Designing a minibinder against RNA polymerase subunit sigma-24

A tyrosine sits in the middle of this site, flanked by phenylalanines on a helical face of RNA polymerase subunit sigma-24 from Bacillota. The binder has 65 residues. Every structure and outcome here is computed, and no claim about binding has been checked in the lab.

Target (possibly one domain of the protein): MTDLEIIKEIQNGNQAAFKDLYDKYFDYAIRVATIVMNRQATYAGDAVQETFIRVYQNIHLYEGDRPFKPWFYKILINECNRILKKNSKVVSVAEIIEREQTQTDPDFVEYEDLYDAIKGLEPHNRVPIVLKYLNGFKEQEIANILEENVNTIKSRLFKGRQKLKQFLEAKQEAN

Starting binder: MRRRSKVEEKLIDALFEIFAEMKNDADRIEILRMATKIHYKPTPEMYKRAAKVLKKMEKIVEKAK

Structure prediction before any mutation:
Amino acid sequence: MTDLEIIKEIQNGNQAAFKDLYDKYFDYAIRVATIVMNRQATYAGDAVQETFIRVYQNIHLYEGDRPFKPWFYKILINECNRILKKNSKVVSVAEIIEREQTQTDPDFVEYEDLYDAIKGLEPHNRVPIVLKYLNGFKEQEIANILEENVNTIKSRLFKGRQKLKQFLEAKQEAN
Amino acid sequence: MRRRSKVEEKLIDALFEIFAEMKNDADRIEILRMATKIHYKPTPEMYKRAAKVLKKMEKIVEKAK
Repeated sequence: MTDLEIIKEIQNGNQAAFKDLYDKYFDYAIRVATIVMNRQATYAGDAVQETFIRVYQNIHLYEGDRPFKPWFYKILINECNRILKKNSKVVSVAEIIEREQTQTDPDFVEYEDLYDAIKGLEPHNRVPIVLKYLNGFKEQEIANILEENVNTIKSRLFKGRQKLKQFLEAKQEAN
Repeated sequence: MRRRSKVEEKLIDALFEIFAEMKNDADRIEILRMATKIHYKPTPEMYKRAAKVLKKMEKIVEKAK
């Protein structure tokens, strides 16, 4: 079933169809939130939980005039940012400096160098890079998700790609 | 990314069956919170809490018939 078909079932009173939406998006949302939240990735599950609650609460407003996937990720990025802002006011300098040194899940191991490089990006470059290369959004779609001008997104992607290249080249030379 | 066990899948499925039968948004949101917590942070405490809510919600649904 397409996203629109699932959503129309929910809107017509078939609440069981919400599970189809949940099953389709949950794991991808966790992956994105984990990378976006970086050092605060322990809260990725909380961001995804609030995202699905927001989706449930607002599904009746979805008219199909825009694709669901960009709408979903807009909510997800907003929830990630809300948690990051809340926690940055209470996180000590020591906690900010300390990096989590944990094993990643097995599905993410094959992207370890890219994951490390993305974690090194500033947030305003990191998020467009994630949406472009891990989720496959076009530049205009990213601009709509982030409520930014498309030329700003192009500039951030260009800068992000340059920093990723520099990071990956430096890692090769260190070996 | 954490892989789900067969037990977790069955519990989440049961929670979504009850989600579909709830009559109001507050109850559906509560079930959704439990399902997502079990999915990403499964602890013995979370299983016990979910089981209690499933039993309570099943009684509510039966009484509403």

That tyrosine is the target's Y22, and the starting binder meets it with F16, T36 and H39. Binder F19, I29 and L32 cover the neighbouring patch formed by target F18, F52, I53 and Y56. Each step edits the working design, meaning the best so far, and is judged against it.

Step 1. R4Y with H39N classifies as affinity-reducing in the prediction. Binder position 4, in the N-terminal loop, goes from having no lasting contact to grazing target F26. On helix 2, N39 keeps the histidine's hydrogen bond to target Y22 and its contact with F26, but no longer lies against the Y22 ring. Binder T36 also loses its hold on Y22, F26 and Q49. Lost packing may be the cost, though neither edit is tested alone.

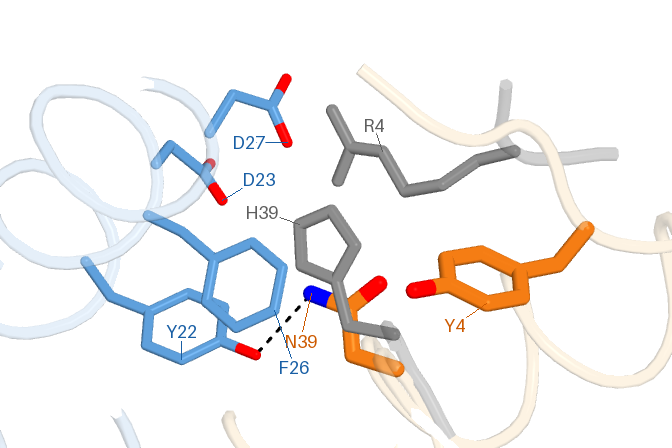
H39N and R4Y near target Y22 and F26, with old side chains gray, new ones orange and target residues blue. These views use one predicted model apiece and draw its polar contacts as dashes; the discussion ignores those that don't recur across predictions.

Step 2. Relative to the working design, D25L with Y40V greatly weakens the predicted association. Both sit on binder helix 2, where D25 hydrogen-bonds to target Y56, and Y40 rests on F26 and G45 while hydrogen-bonding to D46. Neither leucine nor valine can make those bonds. The variant has no reliable placement on the target, so its new contacts are unknown.

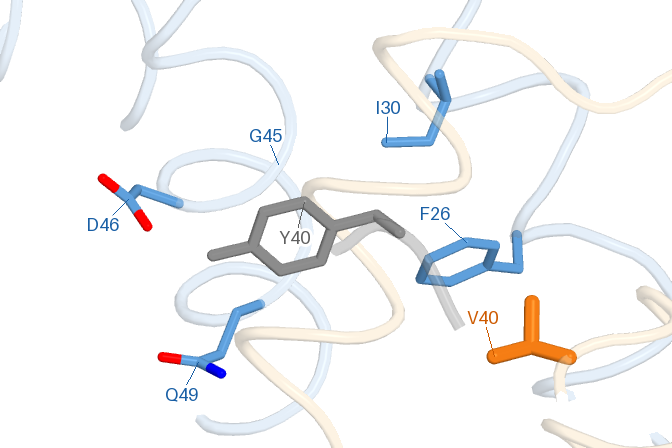
Y40V overlaid on the earlier design's pose, beside target F26, G45 and D46.

Step 3. Let's talk about F16L, R28L and L32S. They hurt predicted binding badly, leaving no trustworthy pose. In the working design, F16 lies against target K19 and Y22, R28 against Q15 and Y56, and L32 among F18, F52 and I53. A small polar serine seems a poor match for that greasy pocket, but the ring at 16 and the R28 hydrogen bond to Y56 are removed too.

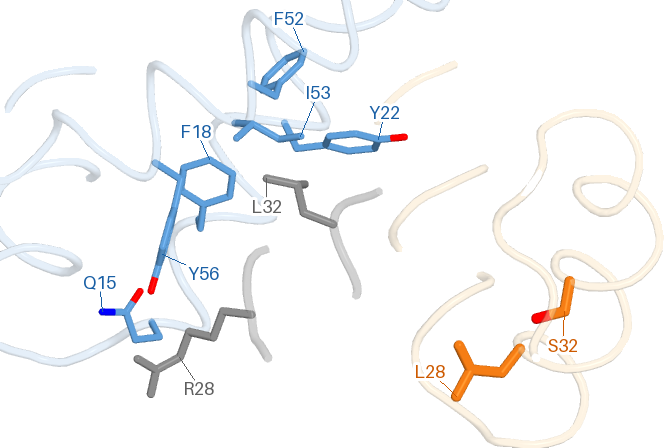
L32S and R28L overlaid on the earlier design's pose, with target F18, F52, I53 and Y56.

Step 4. For R4Y with Y40R, the predicted class is strongly affinity-reducing. The model cannot settle on how this variant docks. R4 has no regular partner to lose, whereas Y40 covers target F26 and G45. Arginine could in principle pair with D46, but a long charged chain may fit that surface poorly.

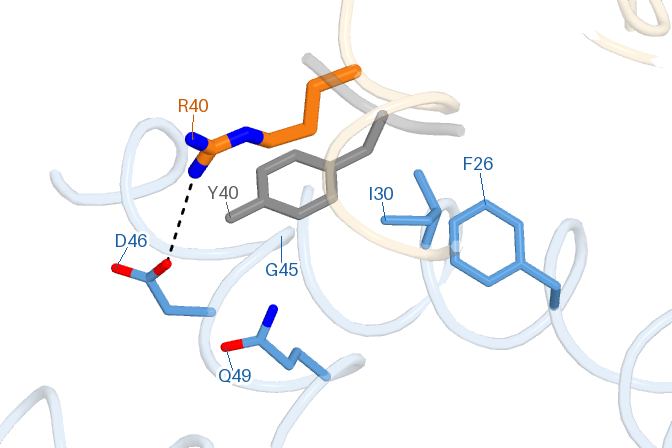
Y40R among target F26, G45 and D46.

Step 5. Compared with the working design, R3L, I29V and Y40F weaken the modelled association. Loop position 3 stays out of the interface. V29, a carbon shorter than isoleucine, keeps target I53 and Y56 but loses Q57. F40 lacks the hydroxyl that bonded to D46, and it trades F26 for I30 while staying on G45. Binder D13 also packs less against K19, and T36 leaves F26. These small losses may add up.

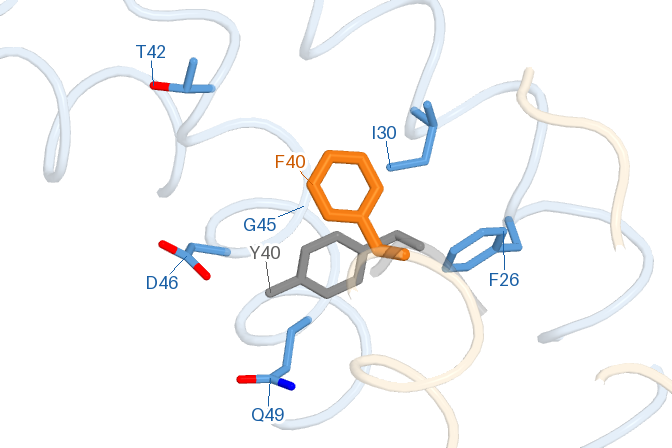
Y40F with target F26, I30, G45 and D46.

Step 6. Take F16Y with F19W. The pair is expected to hurt binding severely, and no dependable complex emerges. Both are on binder helix 1, F16 against target K19 and Y22, and F19 against Q15, F18 and Y56. Each edit keeps an aromatic ring but adds bulk and a polar group, so at least one of these spots may have little room to spare.

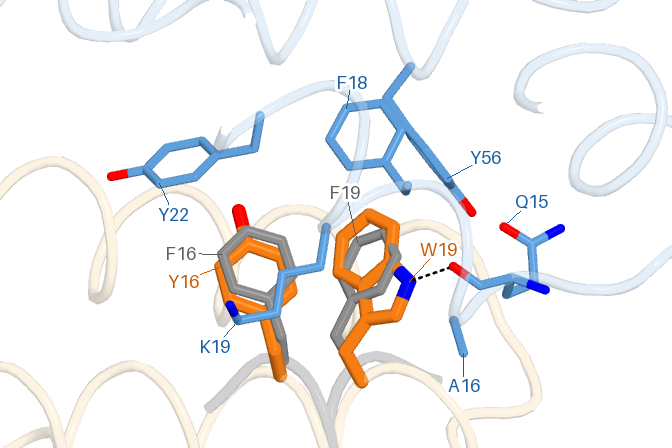
F19W and F16Y beside target F18, K19, Y22 and Y56.

Step 7. The variant with R3K, F16K and I29T is classed as sharply affinity-reducing by the computation. Its position on the target is uncertain. R3 has no stable contact to give up, but F16K puts a positive charge where a ring met target K19, and I29T puts a hydroxyl where hydrocarbon met I53, Y56 and Q57. Either could plausibly disrupt the interface.

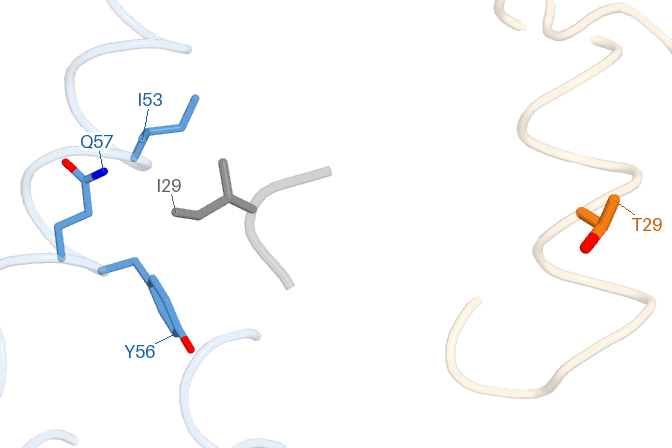
I29T overlaid on the earlier design's pose, near target I53, Y56 and Q57.

Step 8. Against the working design, I12Q, I18V and I38L strengthen the predicted association. On helix 1, I12 only brushes target Y22, while the amide of Q12 hydrogen-bonds to it. Positions 18 and 38 have no lasting target contact before or after. Binder R28 loses its hydrogen bond to Y56, and T36 its contact with F26. The new bond is the visible gain, but the other edits could act through the binder's own packing. All three carry forward.

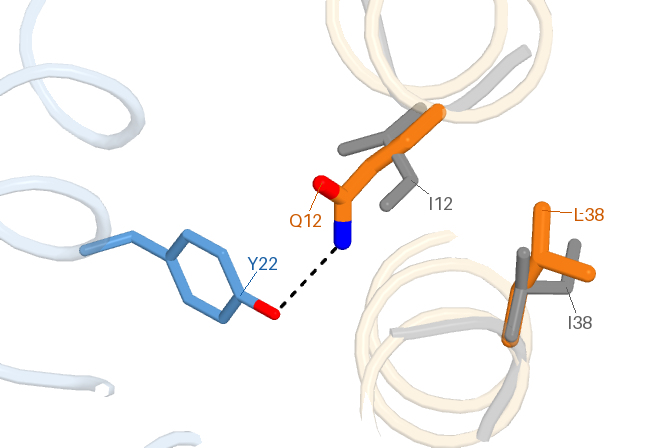
I12Q and I38L, with target Y22.

Step 9. Consider R28S with R33N. They do major harm to predicted binding, and no credible pose remains. On helix 2, R28 lies along target Q15 and Y56, while R33 lies along Q49 and I53 and forms a salt bridge with E50. Short, neutral replacements probably cannot cover the same surface, and asparagine has no charge to offer E50.

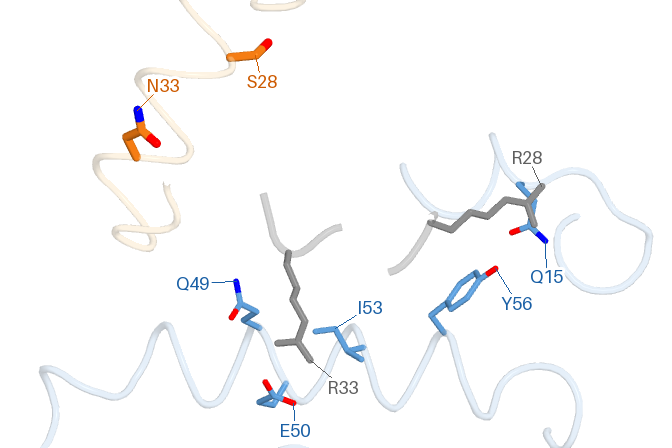
R33N and R28S overlaid on the earlier design's pose, with target Q15, Q49, E50, I53 and Y56.

Step 10. T36V with Y40T falls in the affinity-enhancing class, as modelled. Valine has threonine's shape with a methyl for the hydroxyl, so V36 still touches target Y22 and Q49 but drops the hydrogen bond to Q49. T40 keeps F26 and G45, giving up Q49 and the bond to D46. Binder K37 gains contact with Q49, while M1 leaves I30 and R33 loses a backbone hydrogen bond to Q49.

A nonpolar 36 and a compact 40 may let helix 2 seat more comfortably, though the credit cannot be divided. The similarly sized V40 in step 2 came with D25L, which now looks the likelier culprit there. Both new edits join the working design.

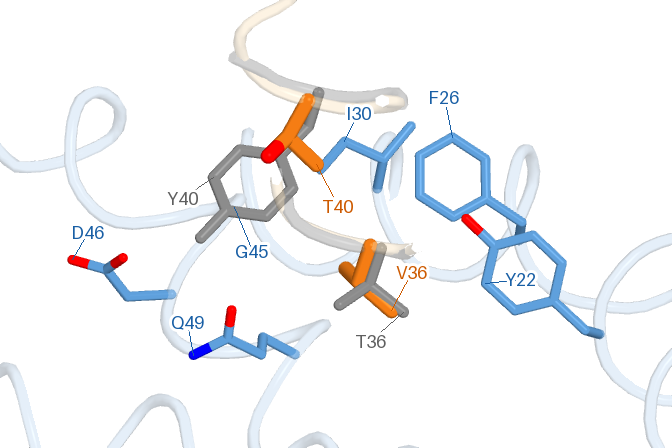
Y40T and T36V near target Y22, F26, G45 and Q49.

Step 11. Relative to the working design, A35V with H39N greatly weakens the computed association. The larger V35 presses against target Y22, which alanine only skims, and N39 again keeps the hydrogen bond without the ring contact. Binder Q12 switches its bond from Y22 to D23, V36 loses Y22, and K37 loses Q49, although R33 gains hydrogen bonds to Q49. The valine may be crowding its neighbours off Y22, but similar losses could come from H39N.

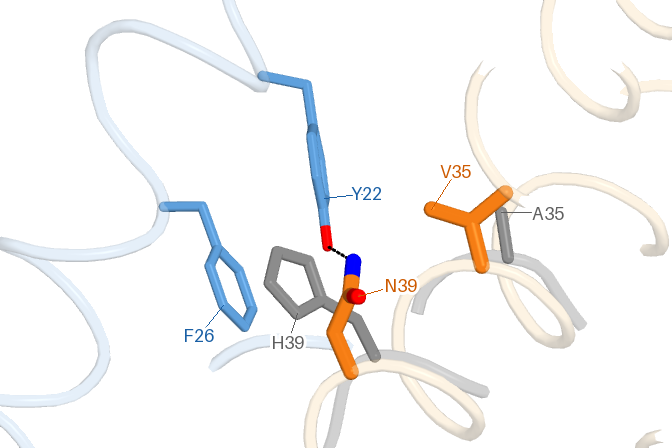
H39N and A35V beside target Y22 and F26.

Step 12. Now for R4Y, R33K and H39N. Together they hurt predicted binding a great deal. Y4, like R4, finds no lasting partner. K33 stays against target Q49 and I53 and adds a backbone hydrogen bond to Q49, but loses the E50 salt bridge despite keeping the charge. N39 gives up packing against Y22, and the binder's Q12 bond to Y22 and K37 contact with Q49 both disappear.

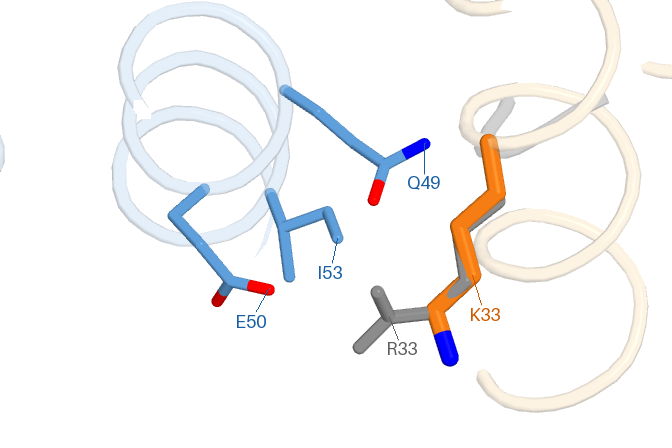
R33K with target Q49, E50 and I53.

Step 13. R33K with H39N classifies as roughly affinity-neutral in the prediction. The E50 salt bridge and the packing of position 39 against Y22 are again gone. Binder Q12 and V36 also lose Y22, and K37 loses Q49. In possible compensation, M1 reaches target D27 and Y28, and the A35 backbone hydrogen-bonds to Y22. So neither the salt bridge nor the histidine is indispensable. Only R4Y separates this from step 12, and the contacts at position 4 do not explain the gap. The working design stays.

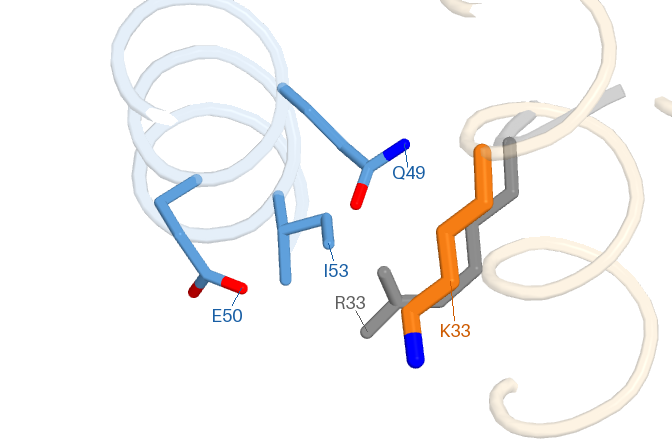
R33K beside target Q49, E50 and I53.

Step 14. Compared with the working design, A20Q, D25P and H39D greatly weaken the modelled association. The binder shifts on the target. Q20, on helix 1, adds target Q15 to the existing A16 contact. P25 loses the hydrogen bond to Y56 and hardly reaches that ring, and proline may also disturb helix 2. D39 still bonds to Y22 and touches F26, but no longer lies against Y22. Binder Q12 loses its Y22 bond and K37 leaves Q49.

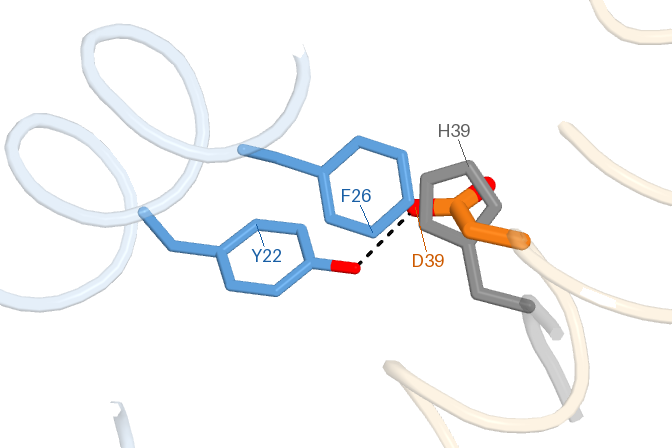
H39D near target Y22 and F26.

Step 15. Let's look at R4Y with K55E. They leave predicted binding about the same. Neither the loop position nor position 55, on helix 3, holds a target contact before or after. Binder R33 gains hydrogen bonds to Q49, while Q12 loses its Y22 bond, K37 leaves Q49 and T40 leaves G45. Those changes may roughly cancel, and Y4 is evidently not always costly. Neither edit is kept.

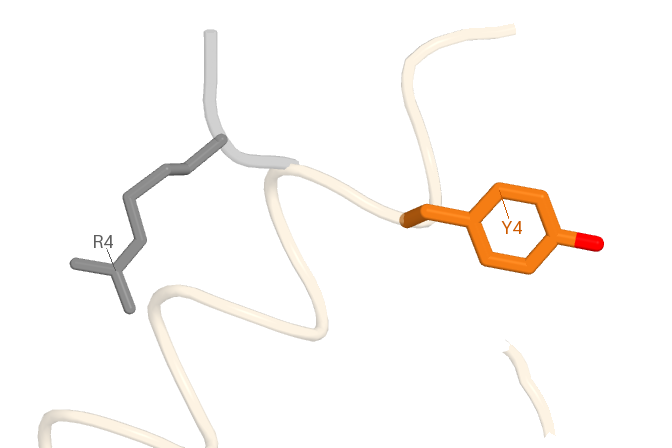
R4Y, with the old binder overlaid on the new pose and no target residue close enough to draw.

Step 16. R4Y with H39N, now on the updated working design, is predicted to be affinity-reducing. Y4 stays off the target, and N39 keeps F26 and the Y22 hydrogen bond but loses the ring packing. Binder A20 gains Q15, while the Q12 bond to Y22 and the K37 contact with Q49 are lost. Read alongside steps 1 and 13, this suggests asparagine is a less complete partner for Y22, at a cost that depends on the accompanying edits.

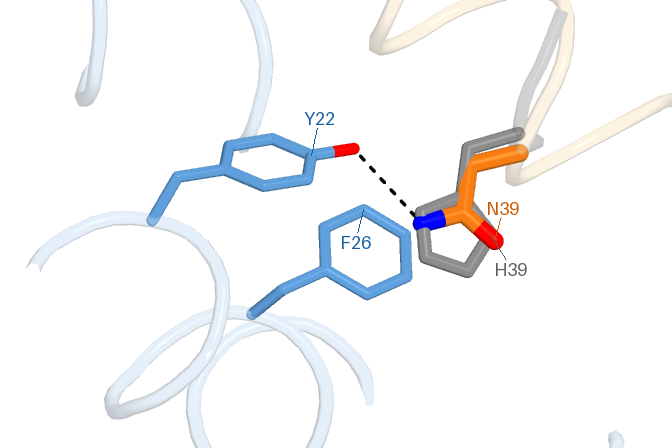
H39N with target Y22 and F26.

The best design overall comes from step 10 and carries I12Q, I18V, T36V, I38L and Y40T. It is predicted to bind far better than the start, with a confidently modelled interface.

Final binder: MRRRSKVEEKLQDALFEVFAEMKNDADRIEILRMAVKLHTKPTPEMYKRAAKVLKKMEKIVEKAK

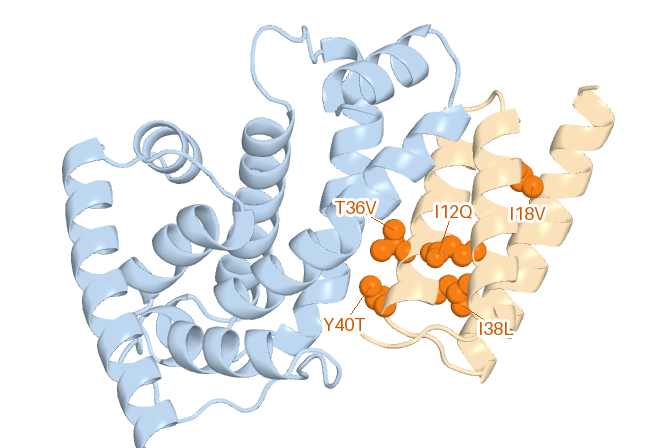
The final complex, with the target pale blue, the binder pale orange and side chains that differ from the start as orange spheres.

What the predictions favor for this target is a hydrophobic centre with polar partners around it. On the binder, that means phenylalanines at 16 and 19, isoleucine at 29 and leucine at 32, covering target F18, Y22, F52, I53 and Y56. Around Y22 they favor histidine at 39, which both packs and hydrogen-bonds, with small A35, nonpolar V36 and polar Q12, although the Q12 bond is lost in some neutral variants. Compact T40 suits the F26 and G45 surface without needing D46. At the edges, D25 hydrogen-bonds to Y56, D13 pairs with K19, and the long arginines at 28 and 33 lie along Y56 and I53, with R33 also reaching E50.

The predictions argue against polar or bulkier replacements in the hydrophobic centre, leucine or proline at 25, short side chains at 28 and 33, valine at 35 and arginine at 40. Every edit was tested in combination, so these preferences are inferences about individual positions.